# Fitting a nanobody to a charged site on a Nudix hydrolase domain

A surface rich in both arginine and glutamate poses a difficult chemical problem. Each charged group that a binder covers loses water and needs a partner in return, yet a charge that suits one neighbor may repel the next. The target here, a Nudix hydrolase domain-containing protein from candidate phyla bacteria, presented such a surface to a nanobody. None of these binders was made or assayed, and all structures and binding effects are computed predictions.

Target sequence: MEHLLTIEEEDVDPGAKPVDPTGFGTREAARAIVLNKKGEVFLLNVSKCGYHKLPGGGVDEGEDISRALERELREEIGCQAEVTGEVGTIIEYRDQRRLKQTSYCYLAKQVGSEQTNALTEEEISEGFELVMAKNIAEAVNILEQDSPNNYEGRFIRLRDLHFLRTVQSSL

Starting nanobody: QVQLQESGGGLVQAGGSLRLSCAASGSVTSDDGMGWYRQAPGKQREFVAISLFNAIDYAGSVKGRFTISRDNAKNTVYLQMNSLEPEDTAVYYCNVFRDTFSYWGQGTQVTVSA

Here is the predicted structure of the unmutated complex.
């Protein structure tokens, strides 16, 4: 899968001093740009933190990326999806968390009927809600207008916006 | 929902020691990162120490003096602070973090007198 971007602390906090990433904890994550039959894009609104994100999340221990993606989509957007392509990878160095995270992003289409999602108690308490953007261009615009109020959100906005722009450019 | 309760702060003379504790409750797992941050008056909050998976790291200003440890069975993270200096005076915050979210405690005051 093609490496698209590396996001560093300076990208979210200009003037931040670099931290040597040797010895950082590592995490892998699976994410998707999922289109329904109408070409609408599934987004999650993290309403209490002021931003939107792509569905997806961390790969559990002993779980492969495809199972992680299937699990996250069922939980967050309440449907199954068929992978139709690869978007790429983005690496984040979140210095304040001493974390290196690699996100593997896929292009997918919704399959089957909609079902109720199974958001975690944490996601519910943070105001997660499913939002449908009319198309990739609207999804891009939504994330461009976001103003994250937390550290994680500032990385997530840049990351997911870049994934969406990559797909937009190839259309 | 995660709730964090710091304890162990207080007033200590330079060269002394304190041990901070942070008990986490709610849906915390061993895969969550746990760490300590501090904020001195008029300064931005800064990183102190972190435990994430098998990785432990410290801010350069506290290496060799501070030790983070973690008891996953009790969902508790500790910060042993030795050889304290007046410059260590700050409010110390516990943090639990995962992919999308992080949670902060209310903070505990540490004051190091000359």

Numbering is sequential along each chain rather than by an antibody scheme. The target offered basic residues on strands (R27, R94, R98) and a loop (R97), along with helical glutamates (E122, E126, E152) and nonpolar surface at F128 and I156. The starting binder met these with CDR2, CDR3 and framework residues Y37 and F47. Each step edited the baseline, meaning the best design up to that point.

## 1. Positions 98 and 102

With R to Q at position 98 and S to D at position 102, both in CDR3, predicted affinity fell. Binder R98 had formed a salt bridge with target E122, whereas glutamine found no lasting partner. Binder S102 had hydrogen-bonded to target R97 and E152. Aspartate paired with the arginine but sat near the glutamate, so repulsion may have offset that gain. The baseline stood.

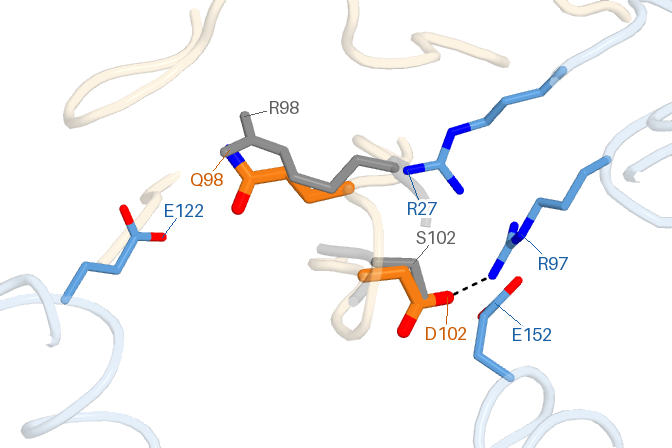
R to Q at position 98 and S to D at position 102, with old side chains in gray, new ones in orange, and target R27, R97, E122 and E152 in blue. Only one of the repeated predictions is pictured each time, with dashes for its possible hydrogen bonds; some don't hold up in repeat predictions, and the text doesn't count them.

## 2. Positions 50 and 97

The variant with I to V at position 50 (CDR2) and F to L at position 97 (CDR3) underperformed in silico and was dropped. Binder I50 had rested against target R97 and R98, but the shorter valine only grazed R98. Leucine kept the phenylalanine's contact with target R97. Arginine's hydrocarbon stem offers a packing surface, and covering less of it was a plausible cost.

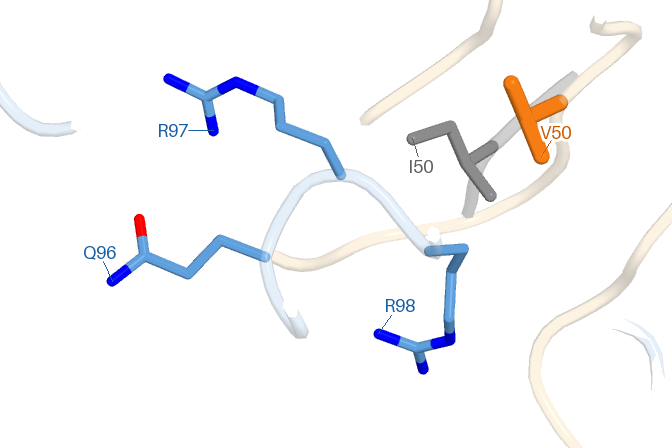
I to V at position 50, beside target Q96, R97 and R98.

## 3. Positions 95 and 99

Two CDR3 edits, N to R at position 95 and D to A at position 99, lowered predicted affinity sharply and left no reliable pose. Binder D99 had formed salt bridges with target R31 and R94, which alanine could not do. The new arginine also put positive charge where N95 had brushed target R97. Their effects could not be separated, and neither was kept.

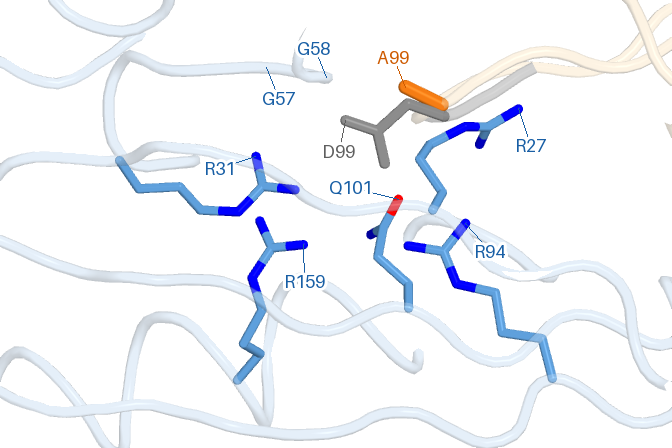
D to A at position 99, overlaid on the earlier pose, with target R31, R94 and Q101 among the residues drawn.

## 4. Positions 57 and 99

Predicted affinity rose with D to N at position 57 (CDR2) and D to P at position 99 (CDR3). Binder N57 gave up the salt bridge with target R98 but still packed there, and it hydrogen-bonded to the backbone of target G23. Unlike aspartate, an amide side chain can donate such a bond.

Binder P99 shed the salt bridges with target R31 and R94, kept the backbone bond to R94 and packed against R27. Binder T100 gained contacts with target Y51 and K53, and binder R98 paired with E126. Proline may have braced the loop, though neither edit was tried alone. Both entered the baseline.

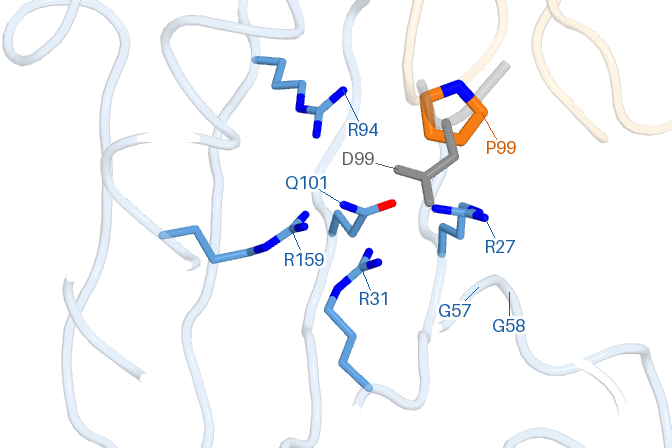
D to P at position 99, with target R27, R31, R94 and Q101 among its neighbors.

## 5. Positions 57 and 101

Combining N to D at position 57 with F to T at position 101 (CDR3) caused a steep fall in predicted affinity. The reversal removed binder N57's hydrogen-bond donor, and threonine replaced a ring that had lain against target E126 and F128. Without a trustworthy pose the cause remained uncertain, and the baseline was retained.

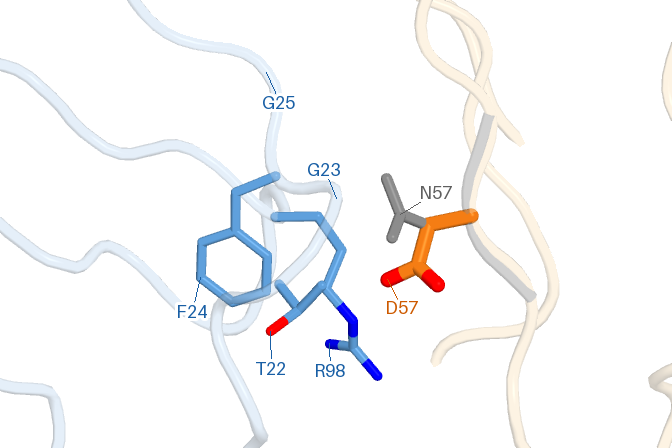
N to D at position 57, overlaid on the earlier pose near target G23, F24 and R98.

## 6. Positions 50 and 101

I to E at position 50, together with F to L at position 101, underperformed greatly in silico and was discarded. No dependable pose emerged. Glutamate might seem to suit target R97 and R98, but binder I50 had supplied nonpolar packing there, and burying a carboxylate can be costly. Leucine's altered fit against target E126 and F128 may also have contributed.

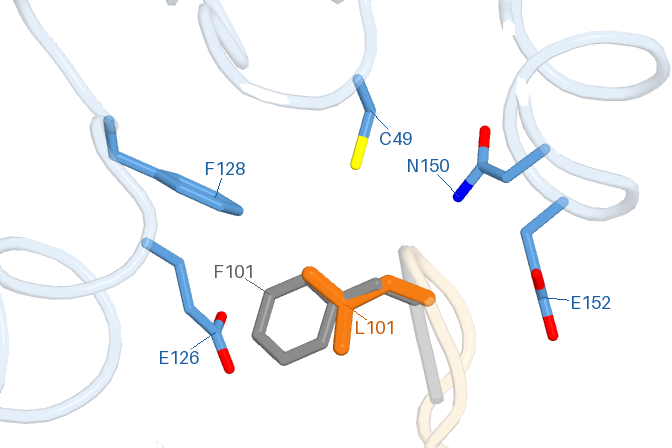
F to L at position 101, near target E126, F128, N150 and E152.

## 7. Positions 52 and 98

After L to K at position 52 (CDR2) and R to L at position 98, predicted affinity dropped heavily and the binder could not be placed with confidence. Lysine replaced a residue packed against target G25 and L99, bringing positive charge near target arginines. Leucine removed binder R98's salt bridge with target E126. Either could have been harmful, and neither carried forward.

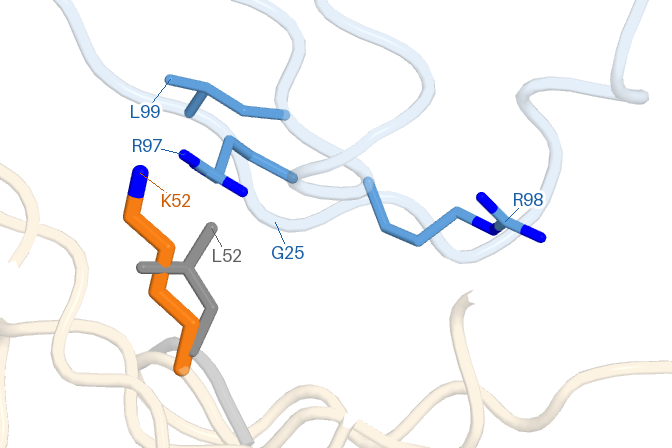
L to K at position 52, overlaid on the earlier pose beside target G25, R97, R98 and L99.

## 8. Positions 52 and 100

A large fall in predicted affinity followed L to P at position 52 and T to Y at position 100 (CDR3). Proline kept contact with target G25 but exchanged L99 for R98. Tyrosine preserved the backbone bond to target Y51 and packing on F128, yet lost threonine's contacts with N150, K53 and I156. The ring may have been too bulky to seat the loop. The baseline was unchanged.

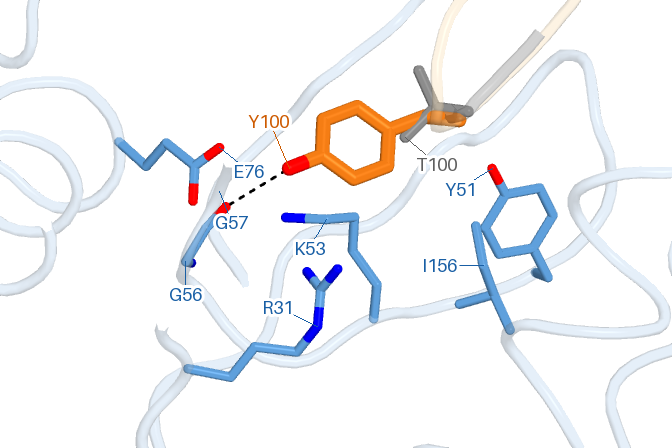
T to Y at position 100, with target Y51, K53 and I156 among the surrounding residues.

## 9. Positions 50 and 103

The pairing of I to Q at position 50 with Y to K at position 103 (CDR3) underperformed in silico. Glutamine hydrogen-bonded to the backbone of target R97 but no longer packed on R98, and binder Y37 lost its bond to R97. Despite its complementary charge, lysine did not replace tyrosine's hydrogen bond to target E126, and binder R98's salt bridge there also disappeared. Both edits were set aside.

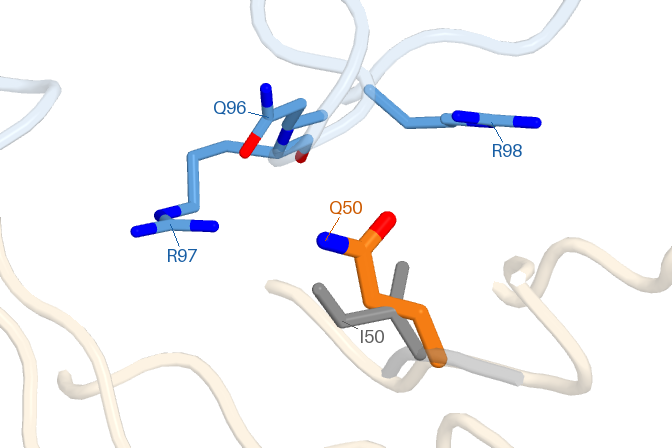
I to Q at position 50, next to target Q96, R97 and R98.

## 10. Positions 27 and 97

With S to P at position 27 (CDR1) and F to P at position 97, predicted affinity plunged, leaving no credible pose and no change of baseline. Binder S27 had hydrogen-bonded to target E122, and binder F97 had packed against target R97. The prolines removed the hydroxyl and the aromatic ring, and may also have distorted the loops.

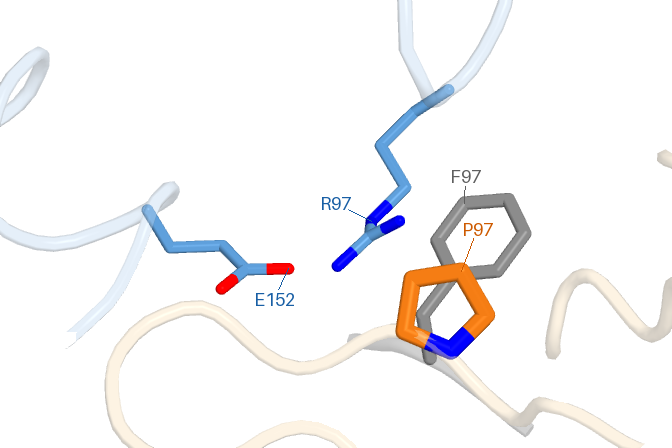
F to P at position 97, overlaid on the earlier pose with target R97 and E152.

## 11. Positions 53 and 57

Predicted affinity fell for F to Y at position 53 (CDR2) combined with N to D at position 57. Binder F53 had covered target G25, T26 and R27, whereas tyrosine kept only G25. Aspartate regained the salt bridge with target R98 but lost the G23 backbone bond. Binder R98 and Y103 also let go of target E126. The restored ion pair apparently did not repay these losses, so the baseline held.

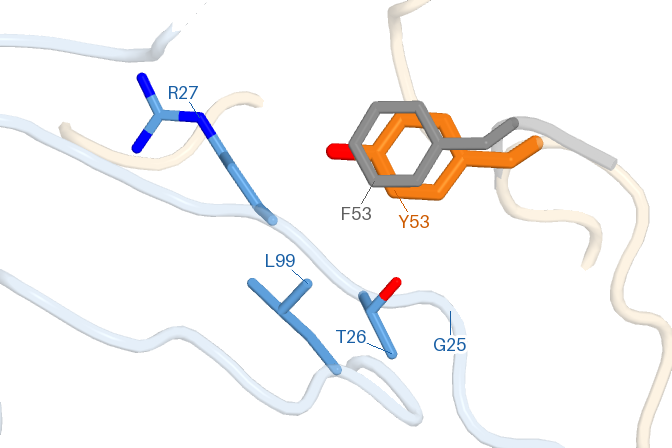
F to Y at position 53, alongside target G25, T26, R27 and L99.

## 12. Positions 50 and 100

I to Q at position 50 with T to H at position 100 gave a variant that underperformed in silico and was not kept. Glutamine packed against both target R97 and R98 this time, but its bond to the R97 backbone again coincided with loss of binder Y37's bond to that residue. Histidine preserved most of threonine's contacts, except with target I156. Either small loss might have explained the decline.

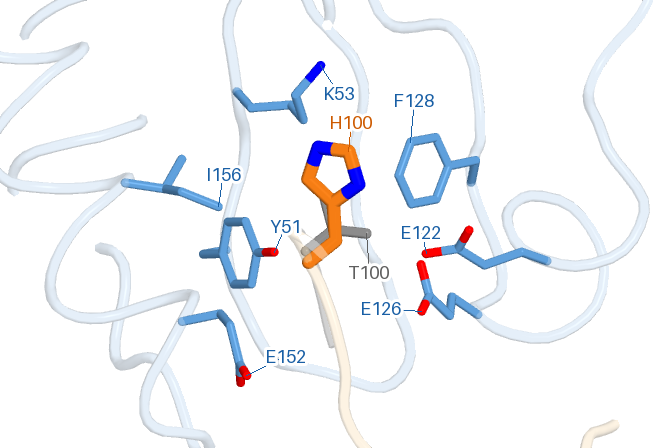
T to H at position 100, near target Y51, K53, F128 and I156.

## 13. Positions 52 and 57

When L to G at position 52 accompanied N to D at position 57, predicted affinity fell. Glycine made no persistent contact, although binder F53 took over packing against target L99. Aspartate once more traded the target G23 backbone bond for a salt bridge with target R98, while binder R98 lost its pairing with target E126. The baseline remained.

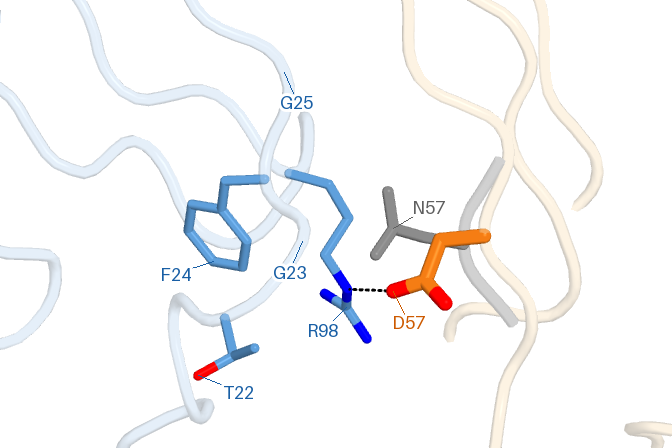
N to D at position 57, with target T22, G23, F24, G25 and R98.

## 14. Positions 52 and 101

The variant carrying L to N at position 52 and F to G at position 101 outperformed the baseline by a wide margin in silico. Binder N52 exchanged packing on target G25 and L99 for hydrogen bonds to the backbone of R97 and R98 and to the R97 side chain. Its compact amide, both donor and acceptor, appeared well matched to these groups. Glycine gave up the ring's packing on target E126 and F128 and made only glancing contacts.

Elsewhere, binder D31 in CDR1 gained a salt bridge with target R27 and a backbone bond to R97, and binder F97 reached target Q96. Binder Y37 and S102 lost their bonds to target R97, and binder R98 lost its salt bridge. Glycine may have let the loops settle differently, but the credit could not be divided. Both edits joined the baseline.

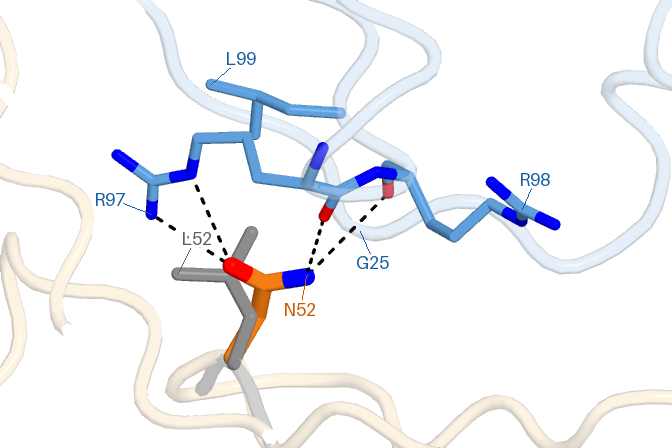
L to N at position 52, facing target G25, R97, R98 and L99.

## 15. Positions 52 and 53

N to S at position 52 plus F to R at position 53 reduced predicted affinity drastically, with no convincing pose. Serine was probably too short to reproduce binder N52's bonds to target R97 and R98. Arginine replaced a ring packed on target T26 and risked repulsion from nearby R27. Neither edit was adopted.

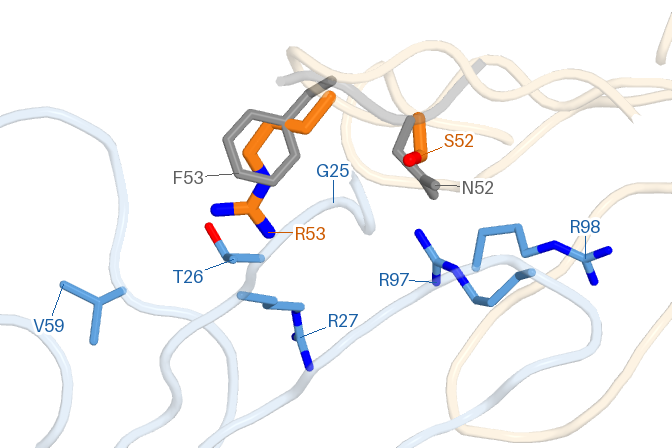
N to S at position 52 and F to R at position 53, overlaid on the earlier pose near target T26, R27, R97 and R98.

## 16. Positions 52 and 102

The design with N to T at position 52 and S to H at position 102 underperformed severely in silico and was rejected. Threonine lacked the amide that had engaged target R97 and R98, while histidine added bulk where binder S102 had bonded to target E152 through both backbone and side chain. The pose was too uncertain to confirm either explanation.

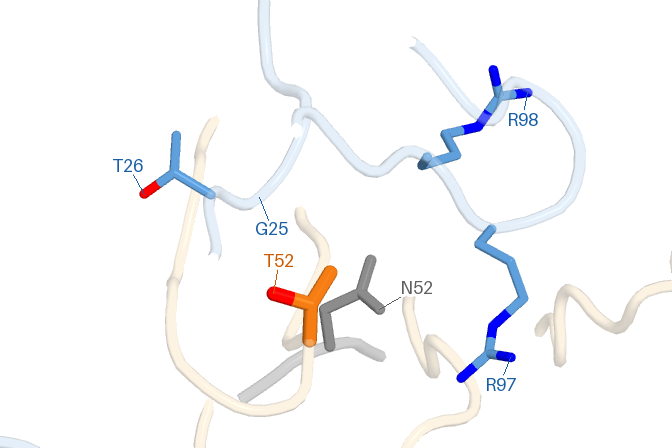
N to T at position 52, beside target G25, T26, R97 and R98.

## 17. Positions 31 and 100

Predicted affinity fell steeply with D to N at position 31 and T to I at position 100. Neutral N31 lost the aspartate's contacts with target R27 and R97. Isoleucine packed more widely, reaching target E122 and I156, but lost threonine's bonds to E126 and N150. Binder N52 and F97 also lost bonds to target R97, although Y37 and S102 regained theirs. Added nonpolar contact seemed a poor exchange for the polar losses, and the baseline stayed.

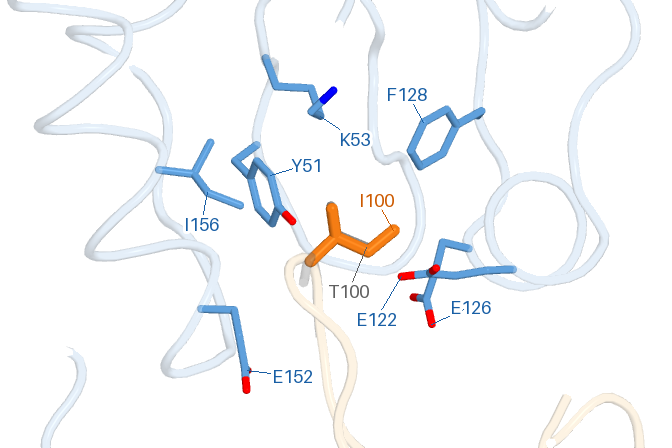
T to I at position 100, with target K53, E122, E126, F128 and I156 among the residues drawn.

## What the target wanted

The best design came from step 14 and carried N52, N57, P99 and G101. It far outperformed the start in silico, and its interface was predicted with confidence.

Final nanobody: QVQLQESGGGLVQAGGSLRLSCAASGSVTSDDGMGWYRQAPGKQREFVAISNFNAINYAGSVKGRFTISRDNAKNTVYLQMNSLEPEDTAVYYCNVFRPTGSYWGQGTQVTVSA

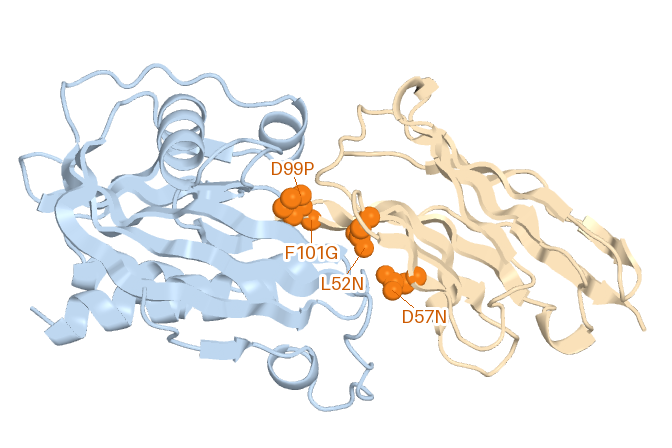
The whole final complex, with the target in pale blue, the binder in pale orange and side chains that differ from the start as orange spheres.

Because edits came in pairs, preferences at single positions remained inferences. Around target R97 and R98, the predictions favored nonpolar packing from binder F47, I50 and F97, combined with neutral groups that bonded to the target backbone: N52 to R97 and R98, N57 to G23, and Y37 to Q96. Binder F53 and N54 held target T26, while the acid at binder position 31 paired with target R27.

Along CDR3, the predictions favored proline at 99, a small polar threonine at 100 against target Y51, K53, E126 and F128, and glycine at 101. The hydroxyls of binder S102 and Y103 suited target E152 and E126, and binder R98 lay against target E122.

The predictions disfavored variants with shorter or polar side chains at 50, an acid at 57, larger residues at 100, or replacements for D31 and N52. Overall, they favored well-placed hydrogen bonds and close packing over simply matching each target charge with its opposite.